The target is a MerR family transcriptional regulator from Commensalibacter, possibly just one domain of it.

Target sequence: MMTFEMFCLNLPEVTSAEIKIWIENQWLRPQEKDGNYLFQEIDEARVHLIIELRDDLGITEDAMSVVLNLLDQLYTTRRQMKYLCEVIATDHYPDTQQKLRHMMTQQVIVDL

Starting antibody Fv, numbered sequentially along each chain: VH: QITLKESGPTLVKPTQTLTLTCTFSGFSLFDILAEDSWIRQPPGKALEWLASIEFVGYKEYNPSLKSRLTVTKDTSKNQVVLTMTNMDPVDTATYYCARELGPSEVYWGQGTLVTVSS VL: DIQMTQSPSSLSTSVGDRVTITCRASQDVIWLLAWYQQKPGKAPKLLIYEADSLKSGVASRFSGSGSGTDFTFTISSLQPEDVATYFCQQSFYNPLTFGQGTKLEIK

The predicted pose of the binder on its target:
């Protein structure tokens, strides 16, 4: 866990003003304790993700919140699926595993 | 089609730190699904997974080597970098980088032989 | 760690013969097993993914089967260009682990 000042010193590619704006926009969500922000390695990774989306993929400020939210949902779903598969693996019933494989490979197209 | 190329020293002395760089050419929006890995193969032996890094920044390491490994991304150069400390002659191997975009879409670099000797 | 045990470790057979290689995982890896071909001095080439799915562009004489802990790789009719080392890889648990390989030669 590191303070705001130490965090900004470790990330010369961004300004402290940018970090404050990203926290305000909820693009970066550090832990808060006793009125102070505490930063972890995952927050540093998040800063690099935001930079890559903006500079390499051209994601505009208007779209950034949506893109970050979709990425968060995608990776959370991936990890939840991995966990479910680990639970199913303990039963050693190939029929159950084959049904799960079939369900996981079905494409879902959103229809509004 | 993406291509991958490993670069770095081919000879290191025992106890030195090895730094290898994987450079990707070609980029698409589907690279947001990518998981990049470092794998090594000692001469005549099985492949050994070392580390992986996802586009979103999540990292994983082989637990037997974790204290010696660091994997990072350099977004400005389209590169993934592996650092391995305290090299030993048993670490002599061909080192590969690989990018996985899906279960049937795995791309490997050509590999670079790293020899650890006095 | 998941140990991947291949059998046999080497195999010498004739062109046109059927080749069978097995891979056993020390724990259930569901269908997340791949088969690779590796020729000397080259990077591994993916042949079969998810136990039984043939990668696009790979010859139809290659196939895979199995799930859980026991997996089989088959070449229905061996060709001269199939001389290589073949190995399995599980991708369900970290660390990702590979079989020790089966060296395939022609008599």
């Amino acid at each position: 866990m590191m303070t705001f000042e130490m965090f900004c010193l470790n990330l010369p590619e961004v300004t402290s003003a940018e970090i404050k704006i990203w926290i305000e926009n909820q693009w970066l969500r550090p832990q808060e304790k006793d009125g102070n922000y505490l930063f972890q390695e995952i927050d540093e990774a998040r800063v690099h993700l935001i930079i890559e989306l903006r500079d390499d993929l051209g994601i505009t400020e208007d779209a950034m919140s949506v893109v970050l939210n979709l990425l968060d949902q995608l990776y959370t779903t991936r990890r939840q699926m991995k966990y479910l598969c680990e639970v199913i693996a303990t039963d050693h019933y190939p029929d159950t595993q084959q049904k799960l494989r079939h369900m996981m490979t079905q494409q879902v197209i959103v229809d509004l | 089609q993406i291509t991958l190329k490993e670069s770095g020293p081919t000879l290191v002395k025992p106890t030195q730190t090895l730094t290898l760089t994987c450079t990707f050419s070609g980029f698409s929006l589907f690279d947001i699904l990518a998981e990049d890995s470092w794998i090594r193969q000692p001469p005549g032996k099985a492949l050994e997974w070392l580390a992986s890094i996802e586009f979103v920044g999540y990292k994983e390491y082989n637990p037997s080597l974790k204290s010696r490994l660091t994997v990072t991304k350099d977004t400005s150069k389209n590169q993934v970098v592996l650092t391995m400390t305290n090299m030993d002659p048993v670490d002599t191997a061909t080192y590969y980088c690989a990018r996985e975009l899906g279960p049937s879409e795995v791309y490997w670099g050509q590999g670079t032989l790293v020899t650890v000797s006095s | 760690d998941i140990q991947m045990t291949q059998s046999p470790s080497s195999l010498s057979t004739s062109v046109g013969d059927r080749v069978t290689i097995t891979c056993r995982a020390s724990q259930d890896v569901i269908w997340l097993l791949a088969w690779y071909q590796q020729k000397p001095g080259k990077a591994p080439k993916l042949l079969i993914y998810e136990a039984d799915s043939l990668k696009s562009g790979v010859a139809s004489r290659f196939s895979g089967s199995g799930s859980g802990t026991d997996f089989t790789f088959t070449i229905s009719s061996l060709q001269p260009e199939d001389v290589a080392t073949y190995f399995c890889q599980q991708s369900f648990y970290n660390p990702l682990t590979f079989g020790q390989g089966t060296k395939l030669e022609i008599k």

All structures and binding effects here are computed predictions, not measurements made at the bench.

## Mutant 1: heavy 55, light 30

With heavy Phe55 to Val and light Ile30 to Val, the antibody is a worse predicted binder than the starting parent sequence. Heavy Phe55 lies against target Leu49, Glu52 and Leu53, and light Ile30 against target Cys85, Ala89 and Gln97. The mutant cannot be placed reliably, but valine may be too short for one or both patches.

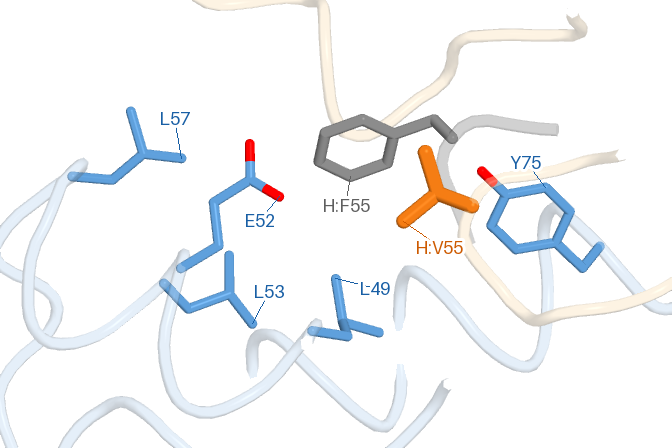
Heavy Phe55 to Val, with the old side chain gray, the new one orange, and target Leu49, Glu52, Leu53, Leu57 and Tyr75 blue. Throughout, dashed lines are the polar contacts of just the one model drawn; the text follows the consensus of the predictions, so the two can differ.

## Mutant 2: heavy 54 and 58

For heavy Glu54 to Asp with heavy Tyr58 to Val, predicted affinity goes down. Both original residues meet target Arg79, Glu54 through a salt bridge and Tyr58 through packing. No trustworthy complex emerges, though the shorter aspartate might struggle to reach the arginine despite keeping the charge.

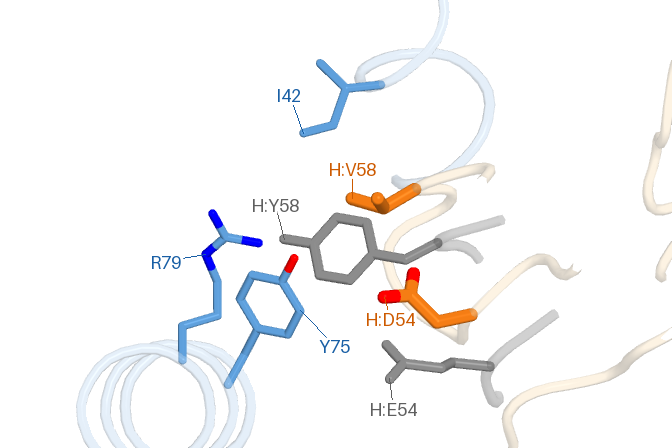
Heavy Glu54 to Asp and Tyr58 to Val, near target Ile42, Tyr75 and Arg79.

## Mutant 3: heavy 58, light 93

Applied to the parent sequence, heavy Tyr58 to Gln with light Tyr93 to Asn is predicted to favor binding. The tyrosines rest against target Arg79 and Glu86 respectively, which their replacements only graze. Those thinner contacts do not explain the gain, although a new backbone hydrogen bond between heavy Leu33 and target Arg78 may contribute. Both mutations carry forward.

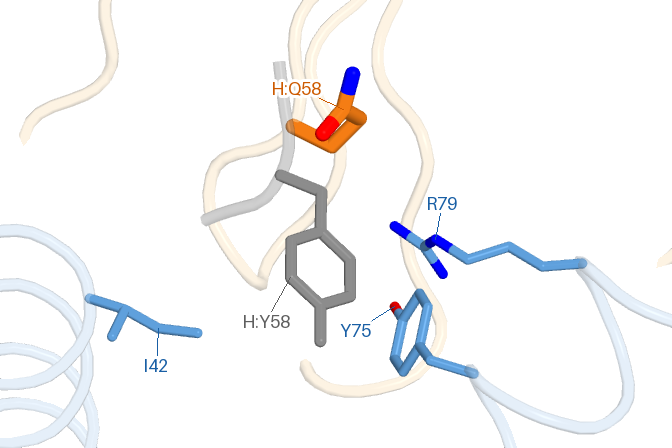
Heavy Tyr58 to Gln, near target Ile42, Tyr75 and Arg79.

## Mutant 4: heavy 58, light 31

With heavy Gln58 to Leu and light Trp31 to Arg, computed affinity falls relative to the parent sequence. Leucine settles against target Arg79, but arginine loses tryptophan's hold on target Arg101 and Met104, perhaps through charge repulsion. The antibody shifts, gaining heavy-chain salt bridges to target Arg78 and Lys82 while light Asp28 and Ile30 lose some packing.

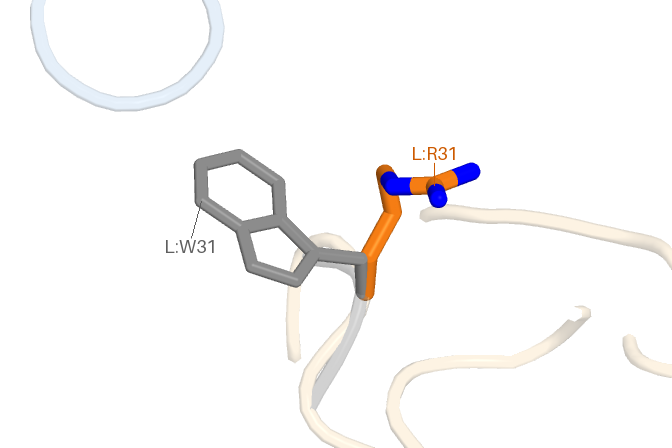
Light Trp31 to Arg, with the old binder laid onto the new pose and no target residue close enough to draw.

## Mutant 5: heavy 33 and 101

The mutant carrying heavy Leu33 to Ile and heavy Leu101 to Trp is expected to engage the target far less strongly than the parent sequence. Both leucines sit by target Arg78, Leu33 making a backbone hydrogen bond and Leu101 just brushing it. Branching near the backbone or a bulky ring could crowd this spot, but there is no dependable structure to check.

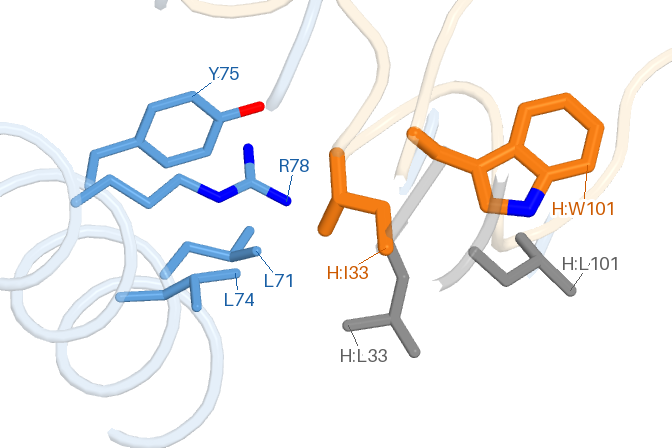
Heavy Leu33 to Ile and Leu101 to Trp, near target Leu71, Leu74, Tyr75 and Arg78.

## Mutant 6: light 28 and 92

Light Asp28 to Asn with light Phe92 to Trp gives a much worse predicted binder. Asp28 hydrogen bonds to target Gln97, while Phe92 covers target Cys85, Glu86 and Ala89. The mutant's placement is uncertain, so an oversized ring and an altered hydrogen bond both remain possible causes.

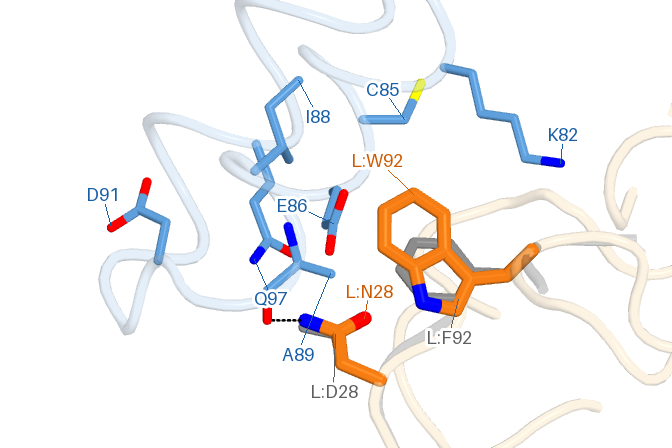
Light Phe92 to Trp and Asp28 to Asn, with target residues including Cys85, Glu86, Ala89 and Gln97.

## Mutant 7: light 92 and 93

For light Phe92 to Leu with light Asn93 to Tyr, predicted affinity goes up. Leucine fits against target Lys82, Cys85 and Glu86, and the restored tyrosine again leans on that glutamate. Light Ile30 and Trp31 pick up target Gln97, although some heavy-chain contacts with target Asp56 and Leu57 disappear. The light chain may simply seat better, with neither mutation separable as the cause. Both join the parent sequence.

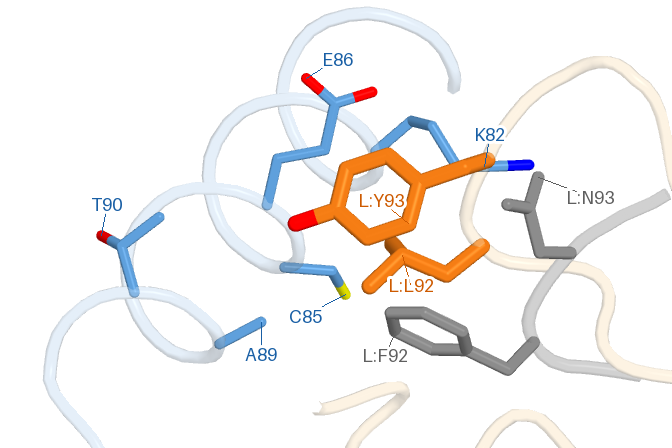
Light Phe92 to Leu and Asn93 to Tyr, near target Lys82, Cys85, Glu86, Ala89 and Thr90.

## Mutant 8: heavy 27, light 92

Heavy Phe27 to Ser with light Leu92 to Asp strongly disfavors binding in the model. Serine gives up only a faint contact with target Leu57. Aspartate loses most of leucine's packing and brings a negative charge to a site beside target Glu86, a plausible mismatch. The antibody moves, and light Asp28 loses its hydrogen bonds to target His92 and Gln97.

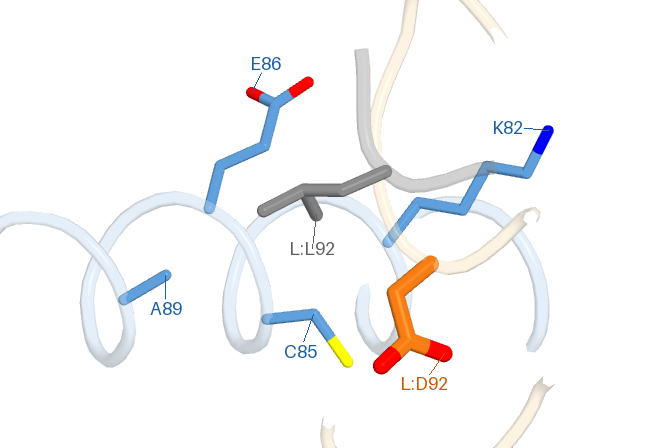
Light Leu92 to Asp, near target Lys82, Cys85, Glu86 and Ala89.

## Mutant 9: light 31 and 50

With light Trp31 to Phe and light Glu50 to Asp, computed affinity stays about level. Phenylalanine keeps target Arg101 and Met104 and trades target Gln97 for Leu100, suggesting that a smaller nonpolar ring can serve. The backbone hydrogen bond between light position 50 and target Arg101 survives. Neither mutation is kept.

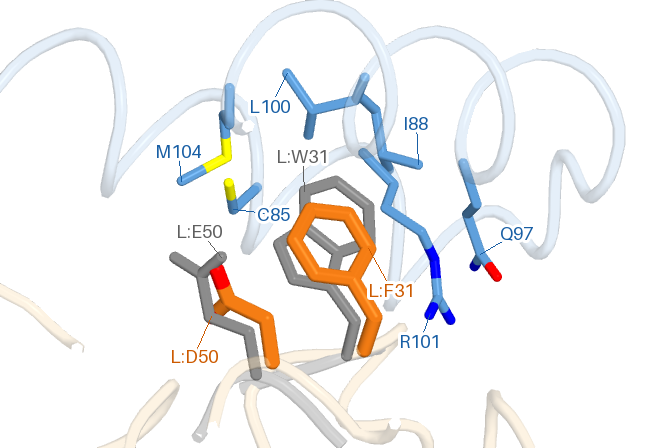
Light Trp31 to Phe and Glu50 to Asp, with target residues including Gln97, Leu100, Arg101 and Met104.

## Mutant 10: light 30 and 53

The mutant with light Ile30 to Leu and light Ser53 to Arg is predicted to engage the target about as strongly as the parent sequence. Leucine preserves isoleucine's contacts with target Cys85, Ala89 and Gln97. Where serine only skims target Arg101, arginine brings a like charge close to it but hydrogen bonds to target Thr105, effects that may cancel. The parent sequence stays unchanged.

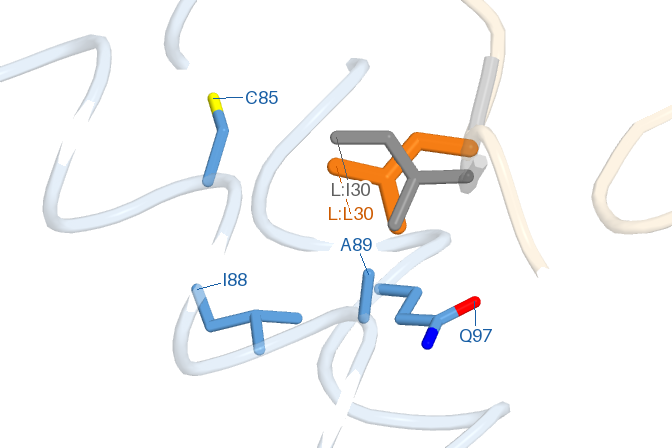
Light Ile30 to Leu, near target Cys85, Ile88, Ala89 and Gln97.

## Mutant 11: heavy 56, light 31

Heavy Val56 to Trp with light Trp31 to Asp makes a far worse predicted binder. Heavy Val56 sits against target Tyr75, and light Trp31 spans target Gln97, Arg101 and Met104. No reliable arrangement is found, but added bulk at the first site or the missing ring at the second could be responsible.

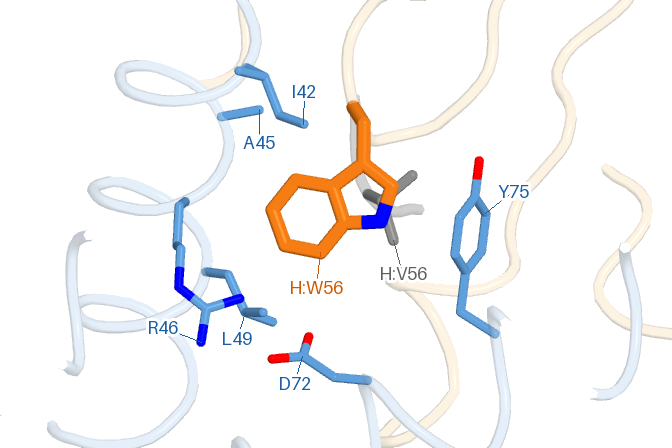
Heavy Val56 to Trp, with target residues including Ile42, Ala45, Leu49 and Tyr75.

## Mutant 12: heavy 32 and 57

For heavy Ile32 to Gln with heavy Gly57 to Val, predicted affinity goes down sharply. Isoleucine touches target Leu49, Glu52, Leu53 and Leu57, whereas glutamine keeps the first and hydrogen bonds to the second. Glycine hardly meets target Ala45, while valine reaches target Glu41 and Ile42. Neighboring heavy Val56 leaves target Tyr75, so the added side chain may be displacing the loop.

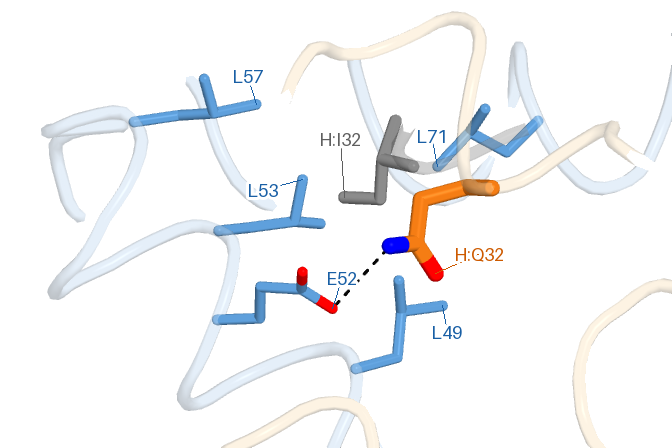
Heavy Ile32 to Gln, near target Leu49, Glu52, Leu53, Leu57 and Leu71.

## Mutant 13: heavy 55, light 91

Applied to the parent sequence, heavy Phe55 to Leu with light Ser91 to Asn is expected to disfavor binding. Phenylalanine here contacts target Tyr75, while leucine meets target Leu49 instead. Asparagine loses the backbone hydrogen bond that serine shares with target Lys82. Either change could account for the drop.

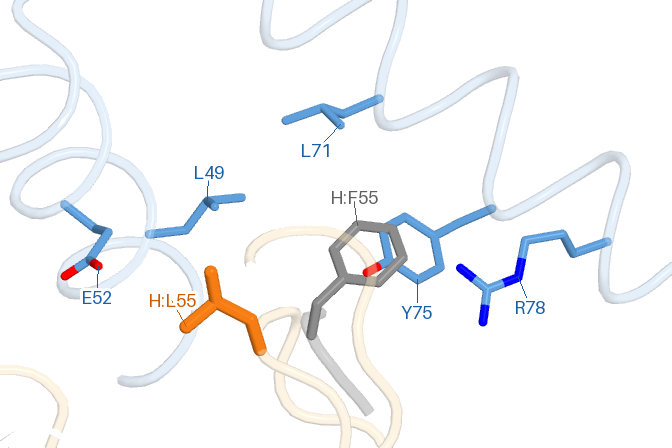
Heavy Phe55 to Leu, with target residues including Leu49, Leu71 and Tyr75.

## Mutant 14: heavy 57, light 31

With heavy Gly57 to Ala and light Trp31 to Tyr, computed affinity falls steeply. The mutant has no dependable structure, so the cause is unclear. Glycine, beside target Ala45, may permit a loop shape that alanine resists. Alternatively, tyrosine's hydroxyl may fit poorly by target Arg101 and Met104, where phenylalanine is tolerated.

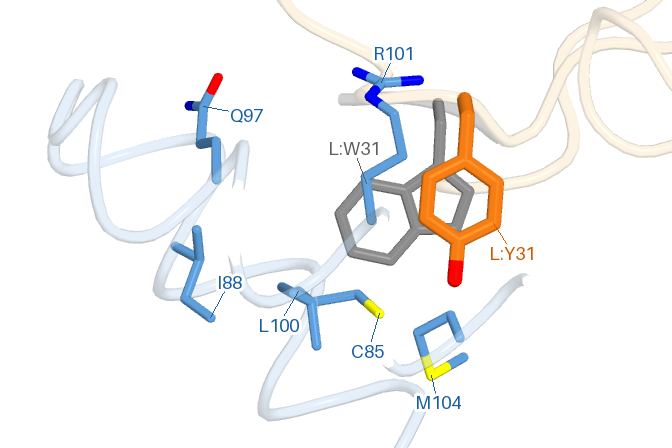
Light Trp31 to Tyr, with target residues including Gln97, Leu100, Arg101 and Met104.

## Mutant 15: heavy 56, light 92

The mutant with heavy Val56 to Trp and light Leu92 to Gln is modelled as engaging the target far less strongly than the parent sequence. Tryptophan keeps target Tyr75 and adds target Ile42, Ala45, Arg46 and Leu49. Glutamine hydrogen bonds to the backbone of target Cys85 but gives up leucine's packing against target Lys82 and Glu86. Heavy Glu54 and light Asp28 and Tyr93 also lose packing, so the new contacts seem to come at the expense of the existing fit.

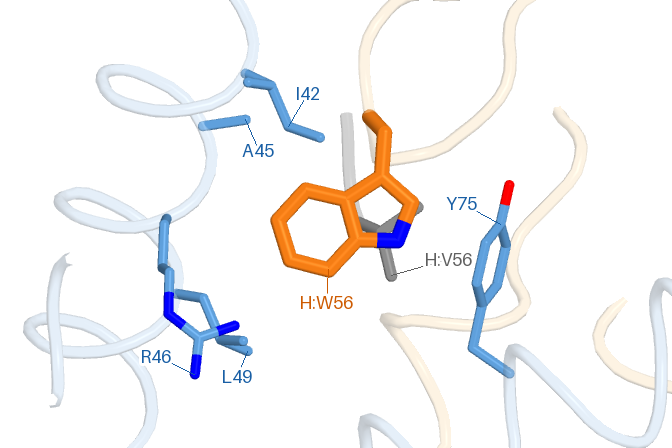
Heavy Val56 to Trp, near target Ile42, Ala45, Arg46, Leu49 and Tyr75.

## Mutant 16: heavy 27 and 32

Heavy Phe27 to Arg with heavy Ile32 to Pro gives a better predicted binder than the parent sequence. Arginine finds no lasting partner, but phenylalanine only grazes target Leu57 anyway. Proline trades isoleucine's packing for a backbone hydrogen bond with target Tyr75. Heavy Phe30, Leu33 and Val56 gain contacts with target Leu57, Arg78 and Leu49 respectively. Proline may shape the loop favorably, though its effect is not isolated. Both mutations are kept.

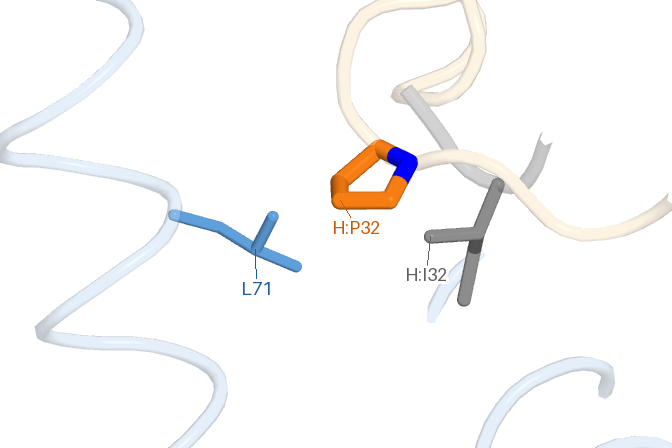
Heavy Ile32 to Pro near target Leu71, with the old binder laid onto the new pose.

## What the predictions favor

The best design carries heavy Phe27 to Arg, Ile32 to Pro and Tyr58 to Gln, plus light Phe92 to Leu. It is predicted to bind far better than the start, and its interface is modelled with confidence.

Final sequence: VH: QITLKESGPTLVKPTQTLTLTCTFSGRSLFDPLAEDSWIRQPPGKALEWLASIEFVGQKEYNPSLKSRLTVTKDTSKNQVVLTMTNMDPVDTATYYCARELGPSEVYWGQGTLVTVSS VL: DIQMTQSPSSLSTSVGDRVTITCRASQDVIWLLAWYQQKPGKAPKLLIYEADSLKSGVASRFSGSGSGTDFTFTISSLQPEDVATYFCQQSLYNPLTFGQGTKLEIK

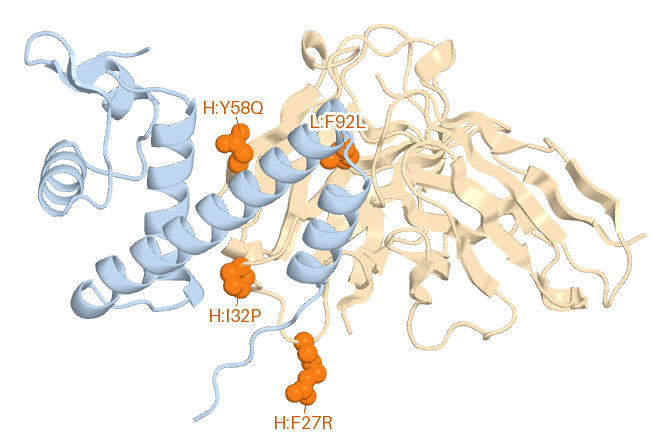
The final complex, with the target pale blue, the binder pale orange and side chains that differ from the start as orange spheres.

Because the mutations come in pairs, preferences at single positions are inferences. On the heavy chain, the predictions favor nonpolar Phe30, Leu33, Phe55 and a compact Val56 against the target's leucine-rich helices around Tyr75, with Pro32 and Gly57 possibly setting the loop shapes. Heavy Glu54 and Lys73 supply matching charges for target Arg79 and Glu52.

On the light chain, they favor isoleucine or leucine at 30, tryptophan or phenylalanine at 31, and Leu92 beside Tyr93, together covering the target surface from Lys82 to Met104. Light Asp28 hydrogen bonds to target His92 and Gln97, light Ser91 shares a backbone hydrogen bond with target Lys82, and light Asp52 pairs with target Arg101.

The predictions argue against smaller side chains at heavy 54 or 55, tryptophan at heavy 56, replacing heavy Gly57, charge at light 31, and polar or oversized residues at light 92. Extra contacts alone do not raise predicted affinity here when they displace the ones already in place.